Researcher: The target is the nucleoid-associated protein BP1550. Its site combines acidic and hydrophobic helical residues with a glycine-rich loop. The binder is a nanobody, numbered sequentially rather than by an antibody scheme.

Target sequence: MMKGQLAGLMRQAQQMQENMKKAQDALAEIQVEGAAGGGLVKVTMTCRHDVKRVAIDASLLGEDKDMLEDLVAAAFNDALRKAEATSQEKMASVTAGMPLPPGMKLPF

Starting nanobody: QVQLVESGGGLVQPGRSLRLSCAASGYTRRASFMAWYRQAPGKQRELVASILSSGKTKYADSVKGRFTISRDNGKNTVYLQMNSLKPEDTAVYYCNVNDPRYWGQGTQVTVSS

Computed backbone of the complex, before any changes:
Amino acid sequence: MMKGQLAGLMRQAQQMQENMKKAQDALAEIQVEGAAGGGLVKVTMTCRHDVKRVAIDASLLGEDKDMLEDLVAAAFNDALRKAEATSQEKMASVTAGMPLPPGMKLPF
Amino acid sequence: QVQLVESGGGLVQPGRSLRLSCAASGYTRRASFMAWYRQAPGKQRELVASILSSGKTKYADSVKGRFTISRDNGKNTVYLQMNSLKPEDTAVYYCNVNDPRYWGQGTQVTVSS
């Protein structure tokens, strides 16, 4: 590779790394909502998995404890799936904005 | 792993009845929440009725007094008895349990003269 091509490749890689760090930091501010039992339990968390709220419909508070626990688990798993999907979409937009040189892999 | 199989749909005249069933497999114990949803052409999927393992039920306003949800905890099976069917009940009916990820193929209900 000629010296000018290598320098350009290095600058592209550095910009990609900077953009990826910015995107990862931004994930902490993106919230998603998971739900289960038709919305009887809702969980809000960030894409860095910081849980902000668990909302439980009052109709569940007098019911079977096992039912509540199952629905809470399902709502958390739904929130986690949405957080992962959102994180993947965010990181994909970083790579779409700066094409990778041939043979280069993303560090994440 | 979890599979949902809906059945009992068909073509019926207004005022008639249908009974839907849905078997949920892949659970090691009873499902805590079971529900029926429906989706008419060009519309979003909407909750029709739900039932908790305790037997407590909830209904959409549009079906109250006409539809009855029930369940067999031993079989993890949910039923929807649909009486006094109207053309606006025409939709694909889906069952769902606890986890919103799992849906079956649905069963078509068509209410038409």

Modeller: All structures and binding outcomes here are computed predictions, not measurements. Each variant is compared with its parent, the best design so far.

Researcher: What comes of tyrosine in place of Phe33 in CDR1, with glycine in place of Asn98 in CDR3?

Modeller: Predicted affinity increases, and this becomes the parent. Phe33 lay against the target's Gly37, Gly38 and Leu40. Tyrosine leaves Gly38, hydrogen-bonds to Gly37's backbone and reaches the target's Met67 and Leu71. The binder's Gly98 gives up asparagine's Leu71 contact but keeps its backbone bond to Gly37. Either mutation could be responsible.

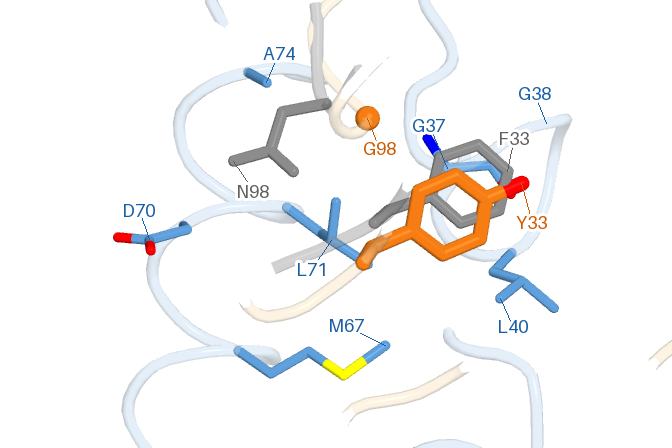
Tyrosine in place of Phe33 and glycine in place of Asn98 near target Gly37 and Leu71, with old side chains gray, new ones orange and target residues blue. Dashes in these pictures mark polar contacts in a single prediction; the text counts only contacts that most of the models share.

Researcher: And glutamine in place of Leu52, in CDR2?

Modeller: The predicted effect is about neutral, so the parent stays. Glutamine keeps leucine's contacts with the target's Glu63 and Met67 and hydrogen-bonds to its Ser59. That bond may only repay the cost of taking an amide out of water.

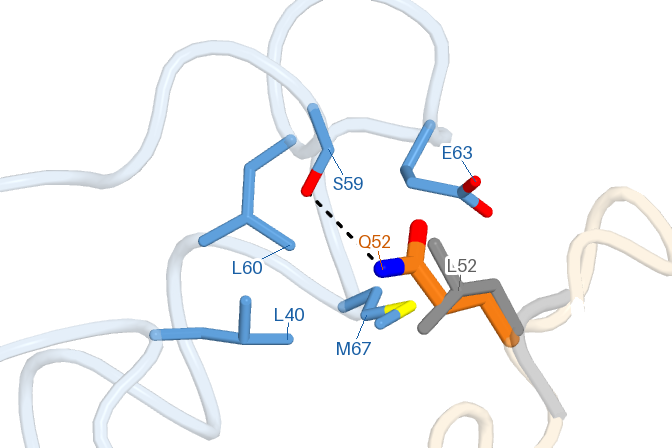
Glutamine in place of Leu52, near target Ser59, Glu63 and Met67.

Researcher: What about leucine in place of Gly98 and glutamate in place of Arg101, both in CDR3?

Modeller: The calculation strongly disfavors them and finds no reliable binding arrangement. In the parent, Gly98 bonds to the target's Gly37, and Arg101 sits beside the target's like-charged Arg81. Glutamate looks complementary there, so crowding by leucine is plausible, though unproven.

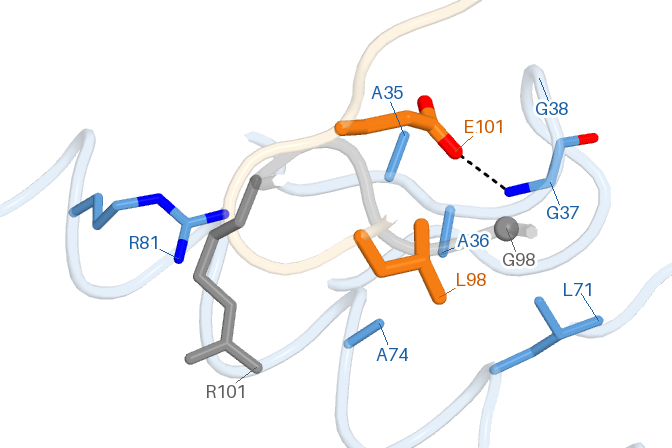
Leucine in place of Gly98 and glutamate in place of Arg101, with target Gly37 and Arg81.

Researcher: Glutamate in place of Tyr33, with lysine in place of CDR2's Ser53?

Modeller: Predicted affinity decreases. Glutamate still touches the target's Gly37 but loses tyrosine's hydrogen bond and hydrophobic contacts. Lysine trades serine's bonds to target Glu63 for a salt bridge with neighbouring Asp64, apparently too little compensation.

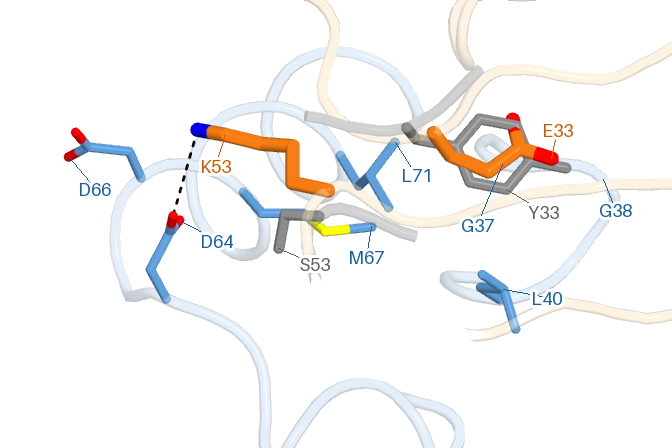
Glutamate in place of Tyr33 and lysine in place of Ser53, near target Gly37 and Asp64.

Researcher: How does histidine in place of Arg29, in CDR1, fare?

Modeller: Its predicted effect is negative. Arginine forms salt bridges with the target's Asp66 and Asp70, whereas the shorter, mostly neutral histidine touches and hydrogen-bonds to Asp70 only. This acidic pair seems to prefer a long, positive side chain.

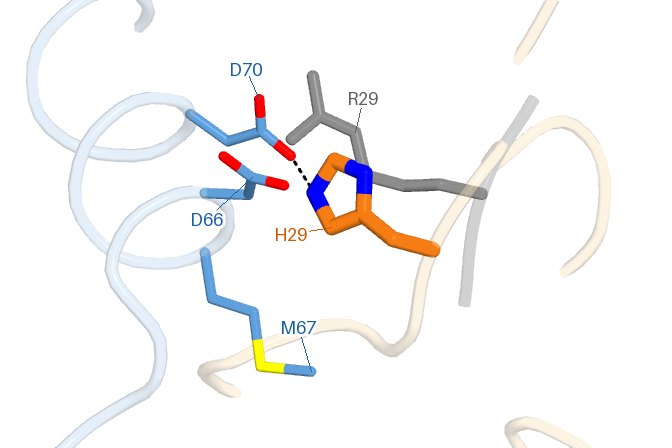
Histidine in place of Arg29, near target Asp66 and Asp70.

Researcher: And glycine in place of Tyr33, with isoleucine in place of Leu52?

Modeller: Predicted affinity decreases sharply, and the nanobody's placement becomes uncertain. Both original residues rest on the target's Met67. Glycine removes the ring and isoleucine branches closer to the backbone, so either could spoil that hydrophobic fit.

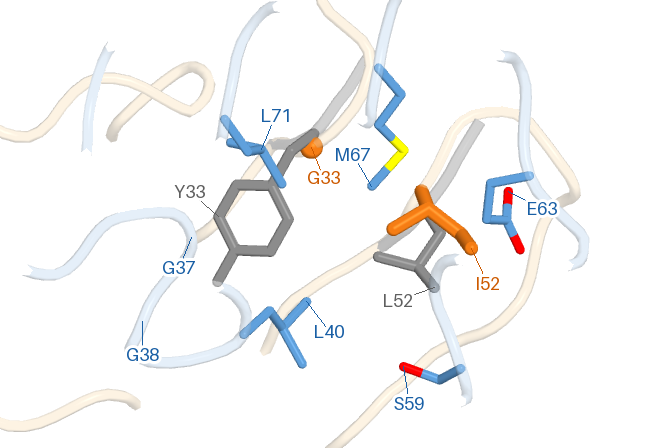
Glycine in place of Tyr33 and isoleucine in place of Leu52, laid onto the parent's pose near target Gly37, Leu40 and Met67.

Researcher: What does aspartate in place of Val97 do in CDR3?

Modeller: It is favored by the calculation and carried forward. Valine had no consistent target contact, and aspartate only grazes the target's Leu71. Meanwhile, the binder's Arg101 moves from target Arg81 to Asn77, possibly easing repulsion. Aspartate's own contacts do not explain the gain.

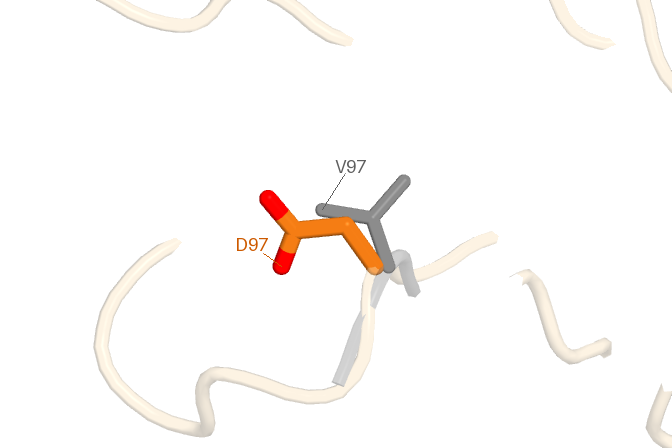
Aspartate in place of Val97, with no target residue close enough to draw.

Researcher: Phenylalanine in place of Arg29?

Modeller: The predicted effect is strongly negative, with no dependable model of the complex. An uncharged ring cannot replace the salt bridges to the target's Asp66 and Asp70. As with histidine, the lost charge is a likely cause.

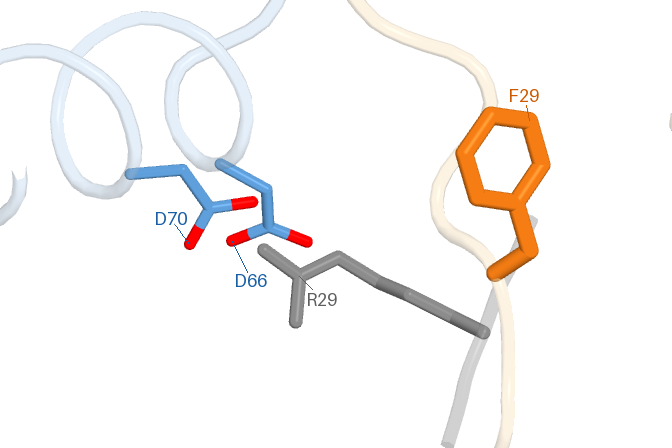
Phenylalanine in place of Arg29, with target Asp66 and Asp70.

Researcher: How about isoleucine in place of CDR1's Ser32, with phenylalanine in place of CDR3's Asp99?

Modeller: The calculation heavily disfavors this variant. Serine touched the target's Met67, and aspartate its Ala74. Larger hydrophobic groups might seem suited to those neighbours, but no trustworthy structure emerges to explain the loss.

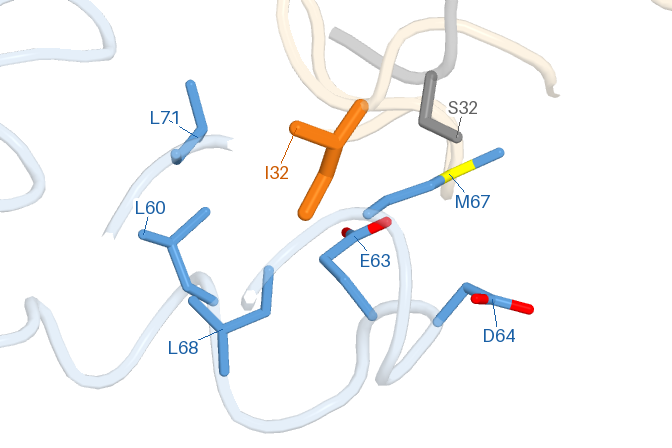
Isoleucine in place of Ser32, with target Asp64 and Met67.

Researcher: And aspartate in place of Gly98?

Modeller: Predicted affinity decreases steeply, leaving the binding geometry unresolved. Both glycine and the original asparagine allowed a backbone bond to the target's Gly37. Since asparagine is about aspartate's size, negative charge near this acidic target is a likelier problem than bulk alone.

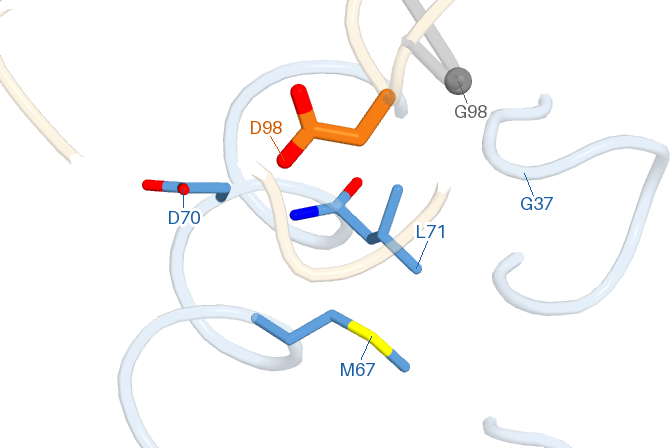
Aspartate in place of Gly98, laid onto the parent's pose near target Gly37, Asp70 and Leu71.

Researcher: What follows from phenylalanine in place of Tyr33 and glutamine in place of Ser53?

Modeller: The predicted effect is negative. Phenylalanine keeps the ring's packing but lacks the hydroxyl that bonds to the target's Gly37. Glutamine still touches target Asp64 but loses serine's hydrogen bonds to its backbone and to Glu63. Both losses may contribute.

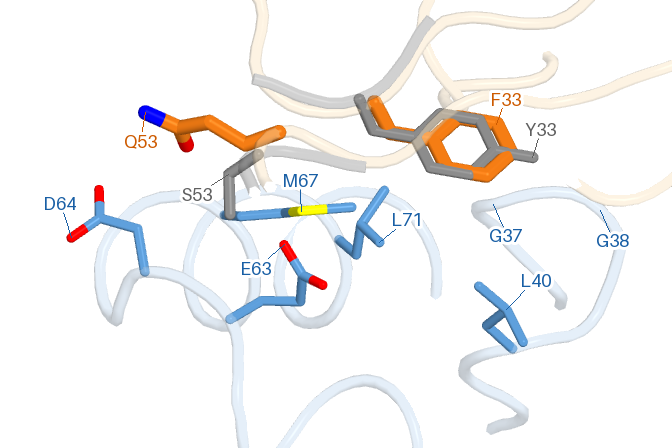
Phenylalanine in place of Tyr33 and glutamine in place of Ser53, near target Gly37, Glu63 and Asp64.

Researcher: Lysine in place of Ser32, with phenylalanine in place of Leu52?

Modeller: The calculation favors the pair, and both join the parent. Lysine keeps serine's contact with the target's Met67 and adds salt bridges to its Asp64 and Asp66. Phenylalanine extends leucine's packing to target Leu40 and Ser59. The binder's Tyr37 and Lys56 also gain polar contacts. Charge pairing and broader packing may both help.

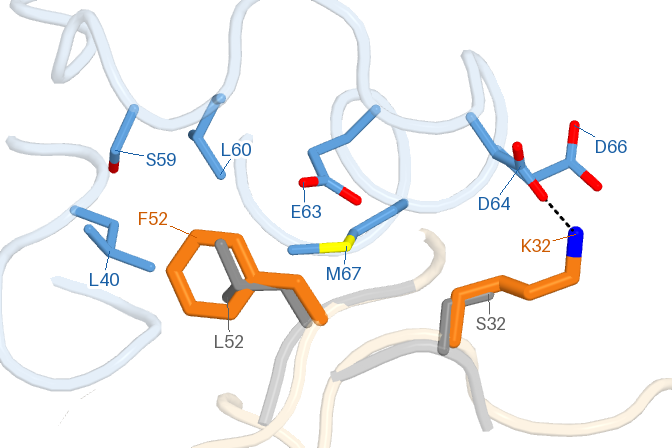
Lysine in place of Ser32 and phenylalanine in place of Leu52, near target Leu40, Asp64 and Asp66.

Researcher: What about isoleucine in place of Pro100 and tyrosine in place of Arg101, in CDR3?

Modeller: Predicted affinity decreases. The new residues still lie against the target's Asp78 and Arg81 respectively, and a like-charge pairing disappears, so the contacts offer no explanation. Proline may help hold the loop's shape.

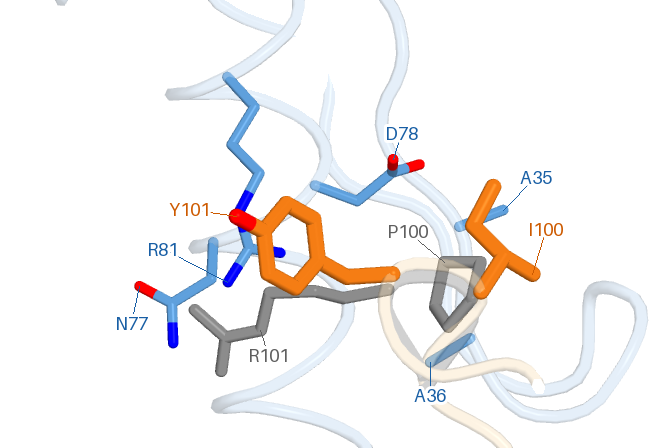
Isoleucine in place of Pro100 and tyrosine in place of Arg101, near target Asp78 and Arg81.

Researcher: And isoleucine in place of Phe52, with glutamine in place of Asp99?

Modeller: This is strongly disfavored by the calculation. Isoleucine loses the ring's contacts with the target's Leu40 and Ser59, while glutamine loses the salt bridge to target Arg81. The binder's Lys32 and Ser53 also shed some polar contacts, suggesting a wider disturbance.

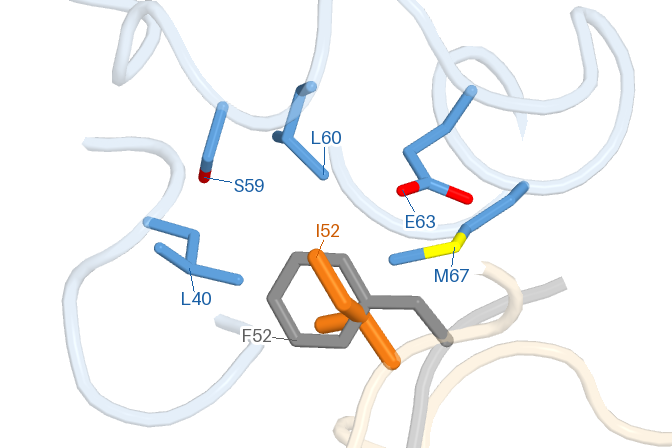
Isoleucine in place of Phe52, near target Leu40, Ser59 and Met67.

Researcher: How does glycine in place of Asp99 fare?

Modeller: Its predicted effect is negative. The salt bridge to the target's Arg81 disappears, and contact with its Ala74 becomes marginal. This single mutation suggests that the acidic side chain matters, though added flexibility could also cost something.

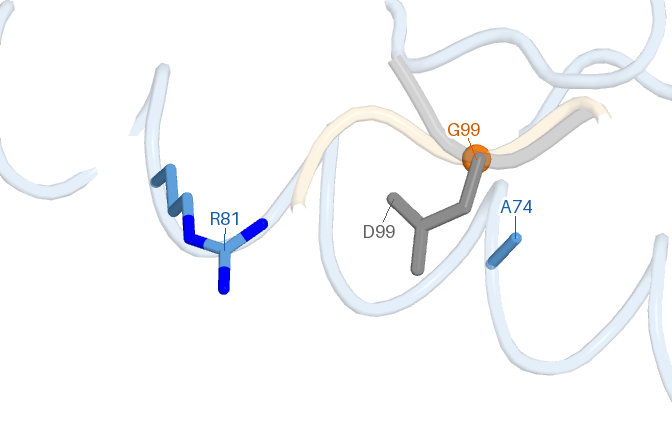
Glycine in place of Asp99, near target Ala74 and Arg81.

Researcher: Asparagine in place of Arg29, with histidine in place of CDR2's Ser54?

Modeller: Predicted affinity decreases. Asparagine makes no lasting contact where arginine bridged the target's Asp66 and Asp70. Histidine exchanges serine's side-chain bond to target Glu63 for one to Asp64, and the binder's Lys32 abandons its salt bridges for one with target Asp70. Losing arginine probably contributes, given its other replacements.

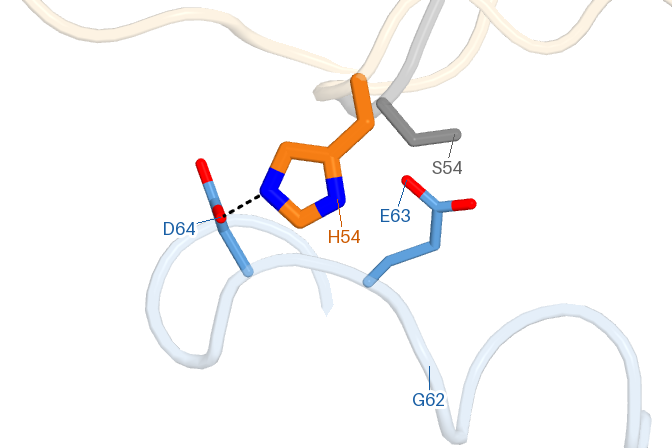
Histidine in place of Ser54, near target Glu63 and Asp64.

Researcher: Which design comes out best overall?

Modeller: The one carrying Lys32, Tyr33, Phe52, Asp97 and Gly98. Its predicted affinity is far above the starting design's, with moderate confidence in the modelled interface.

Final nanobody: QVQLVESGGGLVQPGRSLRLSCAASGYTRRAKYMAWYRQAPGKQRELVASIFSSGKTKYADSVKGRFTISRDNGKNTVYLQMNSLKPEDTAVYYCNDGDPRYWGQGTQVTVSS

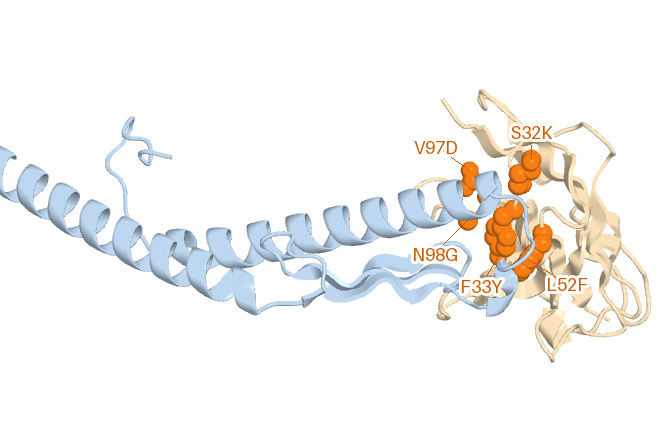
The whole final complex, with the target pale blue, the binder pale orange and side chains that differ from the start as orange spheres.

Researcher: So what does this target want from a binder?

Modeller: The predictions favor long, positive side chains at binder positions 29 and 32, facing the target's Asp64, Asp66 and Asp70. They favor aromatic rings at 33 and 52 over target Leu40 and Met67, with tyrosine's hydroxyl reaching the glycine-rich loop. The binder's small, polar Ser53 and Ser54 bond to target Glu63. In CDR3, the favored pattern is glycine at 98 against target Gly37, aspartate at 99 opposite target Arg81, and aspartate at 97, whose benefit seems indirect.

The calculation disfavors removing the charge at binder position 29 or 99, or adding an acid at 98. Variants that lose the ring at 33, put isoleucine at 52 or replace Pro100 and Arg101 are also disfavored. Those warnings, like the preferences at 32, 33 and 52, rest on paired mutations and are less certain.